Client: The target is Tail protein X from Hyphomicrobiales: MPQRVTVQRVGTTLDLLLFRAYGRRGNTSAMLSSAYALNRGIARRGTVLPLLTPVLLPDLDTSKPATKRAAVNLFGDT

The starting antibody Fv, numbered sequentially along each chain, is: VH: QVQLQESGPGLVAPSQSLSITCTVSGFSLTNYYMNWVRQPPGKGLEWLGMIFLDGYAFYNSALKSRLSISKDNSKSQVFLKMNSLHTDDTARYYCARDDDNGMDYWGQGTTLTVSS VL: DIVLTQSPASLSASVGETVTITCRASGNVYNYLAWYQQKQGKSPQLLVYSASKLADGVPSRFSGSGSGTQYSLKINSLQPEDFGSYYCQHNLTAPDTFGGGTKLEIK

Computed backbone of the complex, before any changes:
């Protein structure tokens, strides 16, 4: 299950949260895409996240890239 | 063209503090993490720390209480501060760009001598 | 912290020989391992990243291999410019660490 974290510092970006959780394995394009898919409505990549923003971090070993969740949205809404 | 250049005091007395500046050109500090590495004379490389895009820094565990890394993106500068200097801190200090794969560009380094 | 142990610490070899340097990690680094070359009096230069990928401009006589906790750098057909020191480094997570280095000297 994705882990939940809360932004605790002014100036926090998504890549820092992923690095804290997983090291550089969290900073891959696939992991970043998965994280944006899990956290719809979070500001764009590189944008500072507001304090106390709840963020879901995808599981490290997921073989389910963000594009798979987008595909589920295309089919799962039926 | 990517360039990195360190500048520092050269000679410092024990118990004082070190400040070294890394000035970069040819890339933006908003796009790359930056590392500090030192090398005592005749010895190997020692990683000191790394600064992320947002300014958060990670440090060498043994030196963490004495180190501070910061940057000024608009001036293209990264700063290393180290407190409570000891003669064992005598080394060449490097800054290096991090492209997520490794440290792809290094400065020439600046020598710090800690001596009474 | 992950500790990297390089071996040998020093190595003498002749031009044209093939040498192998090893790097053992105290825990899995998942191929987040780099190799650097440092010539006397110069800054380090990246040779290999992600365990086996050559940095730009690095001759094909250099190759990296390994996985898990065991990694190697191989230099085929040594050239005069290859003598110097070699360091492995993991960059899986902070803190990063370097191996102790291997000094490659001309025989």
């Amino acid at each position: 299950m994705p882990q939940r974290v809360t932004v605790q510092r002014v100036g926090t970006t998504l890549d820092l949260l992923l690095f804290r959780a997983y090291g550089r394995r969290g900073n891959t394009s696939a992991m970043l895409s998965s994280a944006y898919a899990l956290n719809r409505g979070i500001a764009r990549r590189g944008t500072v996240l507001p304090l106390l923003t709840p963020v879901l971090l995808p599981d490290l070993d997921t073989s389910k890239p963000a594009t798979k969740r987008a595909a589920v949205n295309l089919f799962g809404d039926t | 063209q990517v360039q990195l250049q360190e500048s520092g005091p050269g000679l410092v007395a024990p118990s004082q503090s070190l400040s070294i500046t890394c000035t970069v050109s040819g890339f933006s500090l908003t796009n790359y993490y930056m590392n500090w590495v030192r090398q005592p004379p005749g010895k190997g490389l020692e990683w000191l720390g790394m600064i992320f895009l947002d300014g958060y820094a990670f440090y060498n565990s043994a030196l963490k209480s004495r180190l501070s890394i910061s940057k000024d993106n608009s001036k293209s500068q990264v700063f290393l501060k180290m407190n409570s200097l000891h003669t064992d801190d005598t080394a060449r200090y490097y800054c290096a760009r991090d492209d997520d794969n490794g440290m792809d560009y290094w400065g020439q380094g600046t020598t710090l001598t800690v001596s009474s | 912290d992950i500790v990297l142990t390089q071996s040998p610490a020093s190595l003498s070899a002749s031009v044209g020989e093939t040498v192998t340097i090893t790097c053992r990690a105290s825990g899995n680094v998942y191929n987040y391992l780099a190799w650097y070359q440092q010539k006397q009096g110069k800054s380090p230069q990246l040779l290999v990243y992600s365990a086996s990928k050559l940095a730009d401009g690095v001759p094909s006589r250099f190759s990296g291999s390994g996985s898990g906790t065991q990694y190697s750098l191989k230099i085929n057909s040594l050239q005069p410019e290859d003598f110097g020191s070699y360091y492995c480094q993991h960059n899986l997570t902070a803190p990063d660490t370097f191996g102790g280095g291997t000094k490659l000297e001309i025989k």

Consultant: Every structure and binding outcome here is a computed prediction, not a measurement.

Client: What happens with heavy Y56I, heavy D98E and light N91D?

Consultant: The modelled interaction gets weaker. In the starting baseline, heavy Y56 rests against target R9, L16 and R20, while heavy D98 forms a salt bridge to target R24 and light N91 a backbone hydrogen bond. The mutant cannot be placed reliably, so its contacts are unknown.

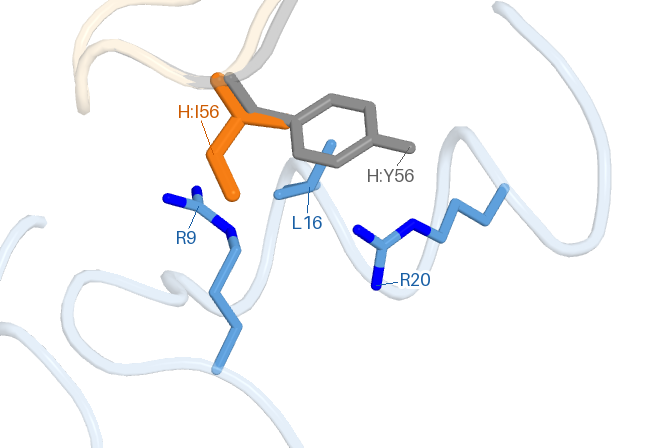
Heavy Y56I overlaid on the baseline pose, old side chain gray, new one orange, and target R9, L16 and R20 blue. Dashes in these pictures mark polar contacts in a single prediction; the discussion ignores those that don't recur across predictions.

Client: And heavy F52I with light N91E and D96S?

Consultant: This mutant is expected to be a weaker binder, with an uncertain pose. Heavy F52, in CDR-H2, covers target L16 and F19, and isoleucine offers them no flat ring. Both light edits also alter the surroundings of target R24, so the cause stays open.

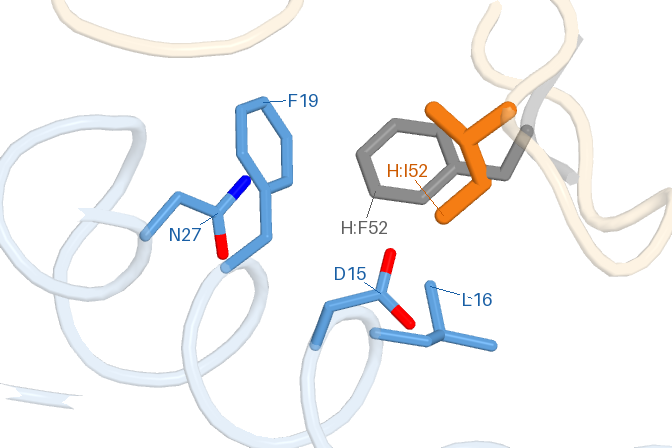
Heavy F52I overlaid on the baseline pose, with target D15, L16, F19 and N27.

Client: What about heavy D54G alone?

Consultant: It is predicted to be damaging. Heavy D54, in CDR-H2, pairs with target R9 and touches G11. No dependable pose emerges, but glycine plausibly gives up those contacts and offers nothing in return.

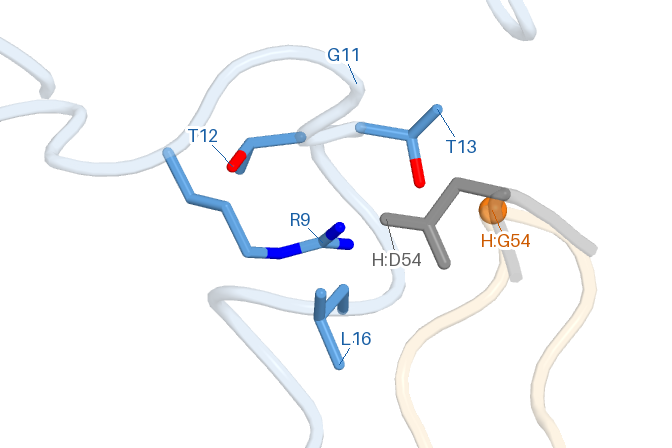
Heavy D54G overlaid on the baseline pose, with target R9, G11, T13 and L16.

Client: How do heavy Y33W, heavy F58V and light T93V fare?

Consultant: They weaken the modelled interaction and leave the pose unresolved. Tryptophan lacks the hydroxyl of heavy Y33, which hydrogen-bonds to target D15 and N27. Valine is much smaller than heavy F58, which lies across target L16, F19 and R20. Either could matter, whereas light T93 only grazes the target.

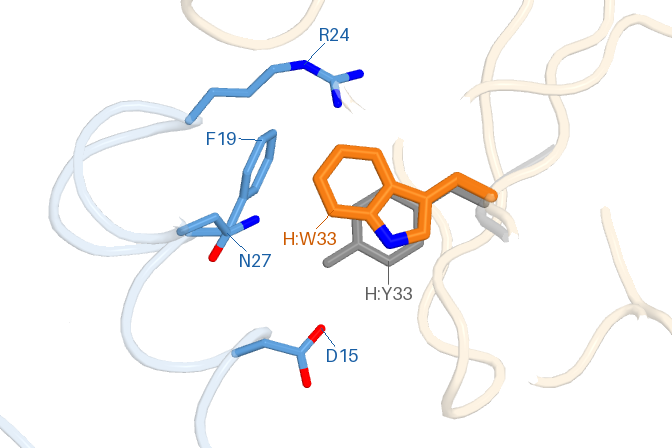
Heavy Y33W overlaid on the baseline pose, with target D15, F19, R24 and N27.

Client: Suppose the only edit is heavy F58L?

Consultant: A weaker binder is expected, with no trustworthy pose. Leucine is still hydrophobic, so the patch formed by target L16, F19 and R20 seems to need the ring's shape too.

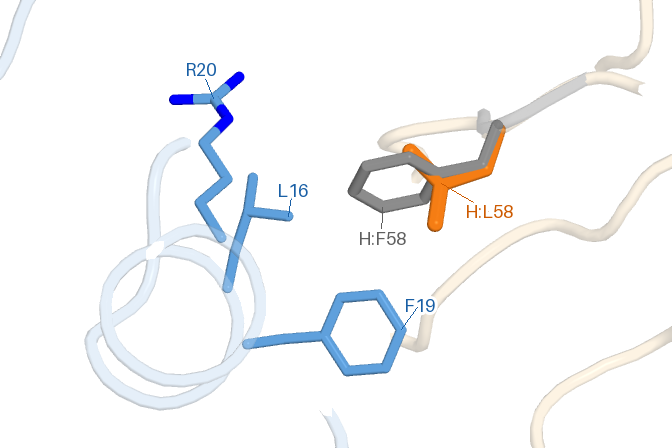
Heavy F58L overlaid on the baseline pose, with target L16, F19 and R20.

Client: What of heavy L53P, heavy D54A and light T93V?

Consultant: The combination is predicted to be damaging, and its placement is unclear. Alanine cannot keep heavy D54's salt bridge to target R9. Heavy L53 only brushes target D15, but proline might distort CDR-H2.

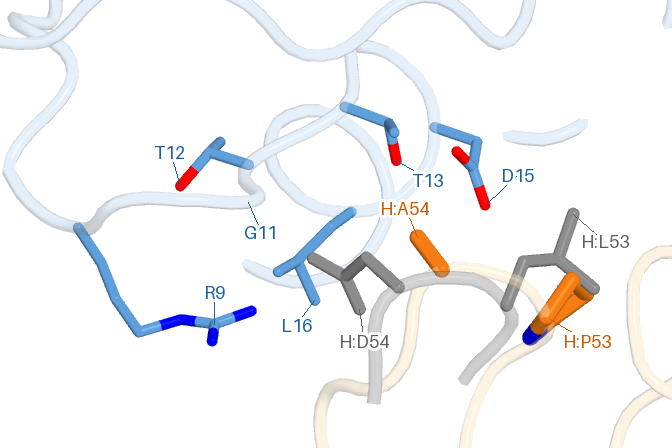
Heavy D54A and L53P overlaid on the baseline pose, with target R9, G11 and D15.

Client: And heavy D54Y?

Consultant: The modelled interaction gets much stronger, and this becomes the baseline. The salt bridge to target R9 goes, but the tyrosine meets target G11, T13 and V48. The pose shifts, letting heavy D100 hydrogen-bond to target R69's backbone and light Y32 reach target A66. A broad ring apparently serves these loops better than the charge does.

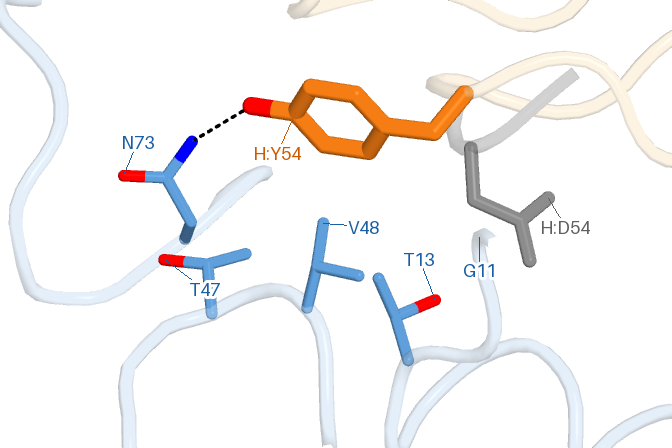
Heavy D54Y, with the old binder overlaid on the new pose, beside target G11, T13, T47 and V48.

Client: From there, what does heavy Y33F do?

Consultant: It is predicted to be severely damaging, with no reliable pose. Heavy Y33, in CDR-H1, leans on target R69 and hydrogen-bonds to D15 and N27. Only the hydroxyl is removed, which suggests those bonds are important.

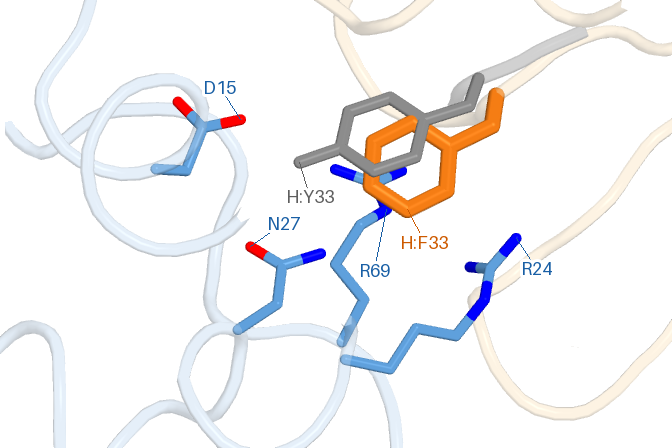
Heavy Y33F overlaid on the baseline pose, with target D15, R24, N27 and R69.

Client: How about heavy F58I and D98N?

Consultant: Expect a far weaker binder, whose contacts cannot be trusted. The edits remove the ring over target L16, F19 and R20, and the CDR-H3 charge that pairs with target R24. Their shares of the loss cannot be separated.

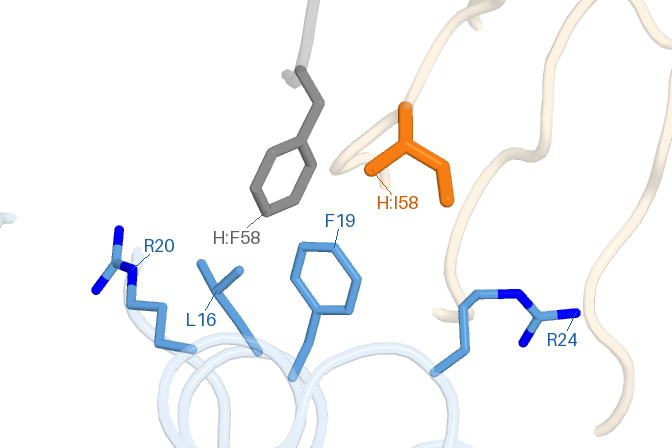
Heavy F58I, with target L16, F19, R20 and R24.

Client: And light L92F?

Consultant: The modelled interaction weakens sharply. Light L92, in CDR-L3, lies against target R25 and shares a backbone-to-backbone hydrogen bond with R24. The mutant's pose is uncertain, but a differently shaped side chain may upset that close fit.

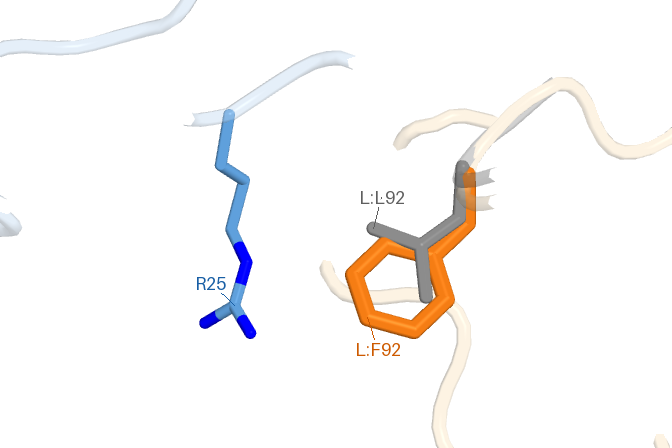
Light L92F overlaid on the baseline pose, with target R25.

Client: What comes of heavy T30L and Y33Q?

Consultant: Together they are predicted to be very damaging, and no pose is convincing. Heavy T30 has no consistent target contact, making Y33Q the likelier cause. Glutamine can hydrogen-bond, but may not reach target D15 and N27 as tyrosine does.

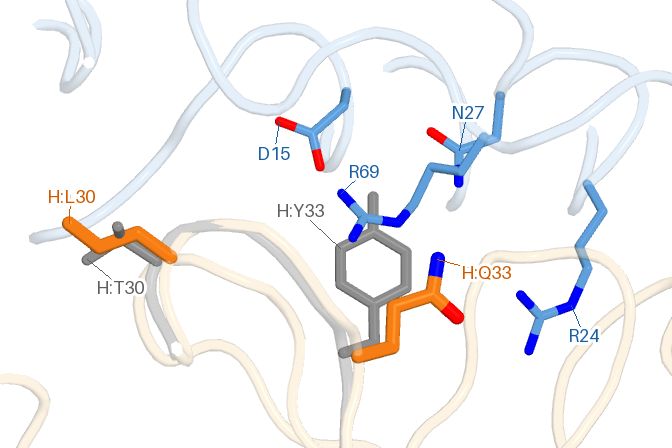
Heavy Y33Q and T30L overlaid on the baseline pose, with target D15, R24, N27 and R69.

Client: What about heavy F52M with light Y30F and N91Y?

Consultant: The modelled interaction gets weaker, although the edited positions keep their partners. Heavy M52 touches target L16, F19 and now D15, light F30 still meets target R25, and light Y91 retains the backbone bond to target R24. Heavy M50 also gains target F19. The cost may lie elsewhere: heavy Y33 loses its bond to target D15, and heavy Y54 leaves target G11 and V48.

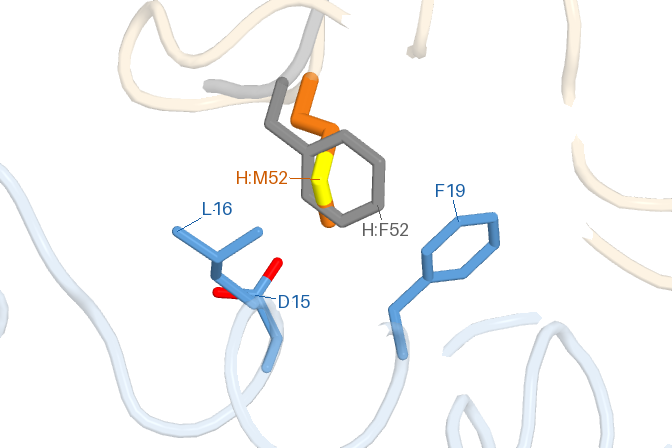
Heavy F52M, with target D15, L16 and F19.

Client: And light Y32Q?

Consultant: That mutant is expected to bind far more weakly, and it cannot be positioned with confidence. Light Y32, in CDR-L1, sits against target R24, R25 and A66. Aromatic faces suit arginine side chains, and glutamine probably cannot supply that surface.

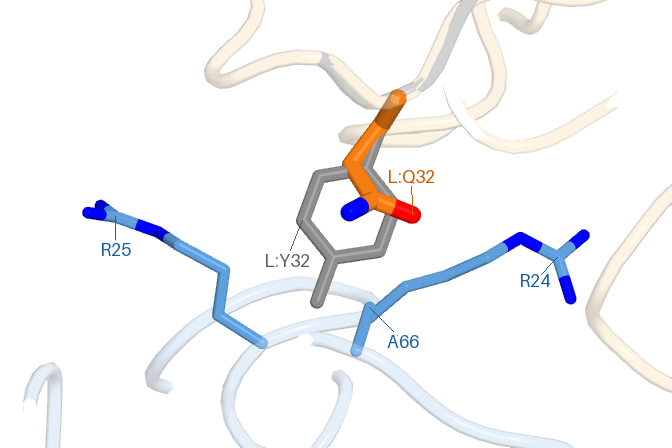
Light Y32Q overlaid on the baseline pose, with target R24, R25 and A66.

Client: How does heavy F58W do with light L92I?

Consultant: The pair is predicted to be highly damaging, leaving the pose in doubt. Tryptophan may crowd target L16, F19 and R20, while isoleucine branches near the backbone that bonds to target R24. Either could be responsible.

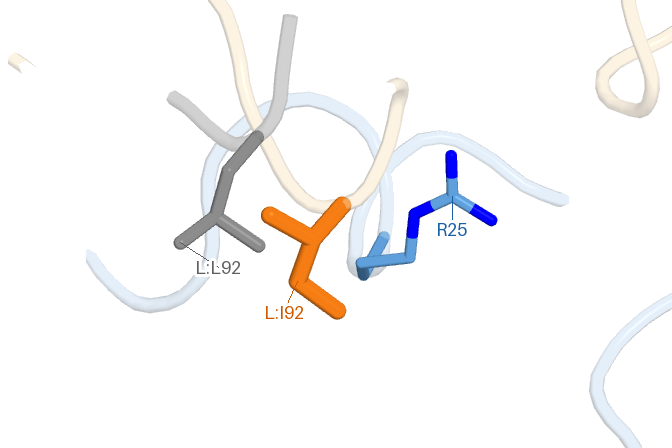
Light L92I, with target R25.

Client: And heavy Y33V with N101I?

Consultant: The modelled interaction becomes far weaker, with no credible pose. Valine's side chain cannot hydrogen-bond to target D15 or N27, echoing the other edits to heavy Y33. Replacing heavy N101, which touches target K68, may contribute.

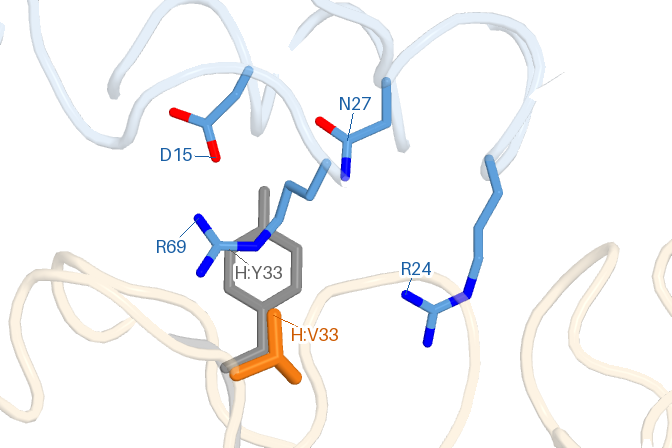
Heavy Y33V overlaid on the baseline pose, with target D15, R24, N27 and R69.

Client: What happens with heavy Y56G and D99A?

Consultant: They are predicted to be advantageous, and both join the baseline. Heavy Y56 touches target R9 and L16 and hydrogen-bonds to R20, whereas glycine only skims G11 and L16. Heavy A99 drops faint contacts with target K68 and R69. Heavy M50 gains target F19, but heavy Y54 loses target G11 and T13, and heavy D100 its bond to target R69. These contacts do not explain the gain, though glycine might let CDR-H2 settle differently.

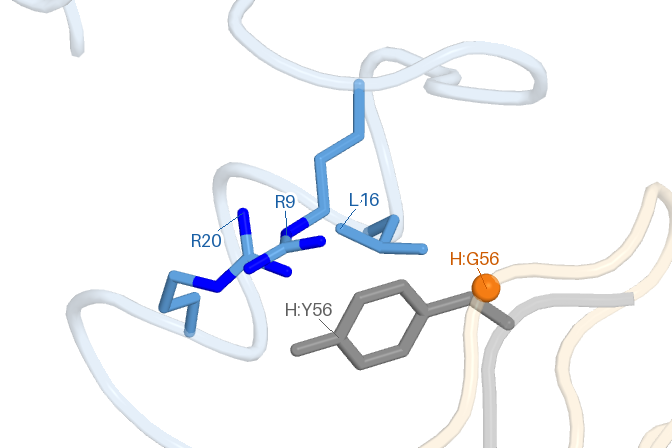
Heavy Y56G, with target R9, L16 and R20.

Client: What about heavy Y54K and light Y30F?

Consultant: A much weaker binder is expected, and its pose is unreliable. Heavy Y54 now rests on target T47 and V48, which probably suit a ring better than a flexible, charged lysine. Light Y30 keeps its ring for target R25, but losing its hydroxyl could also count.

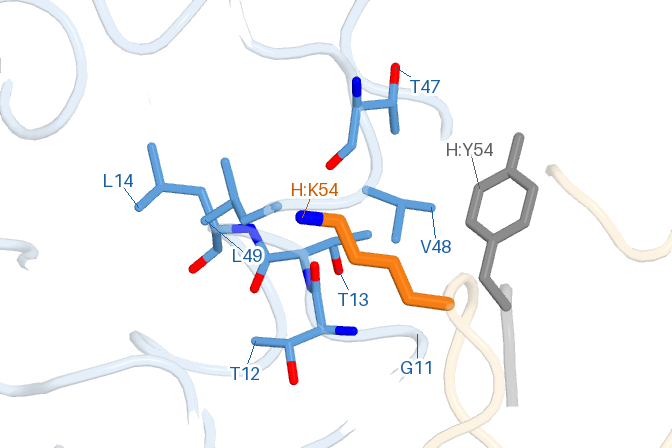
Heavy Y54K overlaid on the baseline pose, with target G11, T13, T47 and V48.

Client: And heavy N31G, heavy Y32K and light T93Q?

Consultant: The modelled interaction gets stronger, so all three are kept. The heavy edits shed marginal contacts with target A70 to N73 and T78, and light Q93 grazes target F19 and G23 as threonine does. The pose shifts, parting heavy D100 from target K68 and breaking a salt bridge from light D96 to target R24. The contacts leave this improvement unexplained.

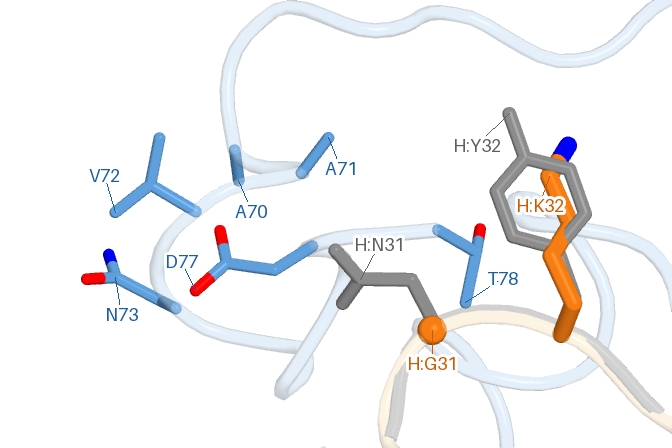
Heavy N31G and Y32K, with target A70, A71, V72, N73 and T78.

Client: Which design is best overall?

Consultant: The one carrying heavy N31G, Y32K, D54Y, Y56G and D99A with light T93Q. It is expected to be a far stronger binder than the start, though its modelled interface is only moderately certain.

Its sequence is: VH: QVQLQESGPGLVAPSQSLSITCTVSGFSLTGKYMNWVRQPPGKGLEWLGMIFLYGGAFYNSALKSRLSISKDNSKSQVFLKMNSLHTDDTARYYCARDADNGMDYWGQGTTLTVSS VL: DIVLTQSPASLSASVGETVTITCRASGNVYNYLAWYQQKQGKSPQLLVYSASKLADGVPSRFSGSGSGTQYSLKINSLQPEDFGSYYCQHNLQAPDTFGGGTKLEIK

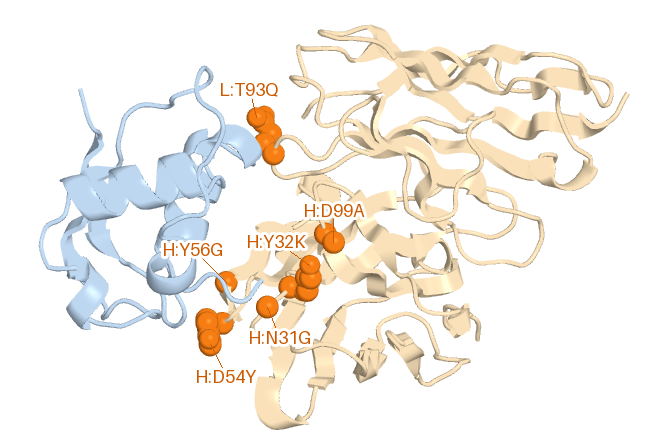
The final complex, target pale blue and binder pale orange, with side chains that differ from the start as orange spheres.

Client: So what does this target want from a binder?

Consultant: The predictions favor hydrophobic cover for its helical L16 and F19, from heavy F52 and F58 with help from heavy M50 and light A94. Target D15 and N27 call for heavy Y33's hydroxyl, and loop residues T47 and V48 suit tyrosine at heavy 54. Target R24 and R25 are held by the charge of heavy D98, the rings of light Y30 and Y32, and backbone bonds involving light N91 and L92.

The predictions argue against replacing heavy Y33, heavy F58, light Y32 or light L92, even conservatively, and against glycine at heavy 54. Small side chains fit at heavy 56 and 99, although those edits are only assessed together.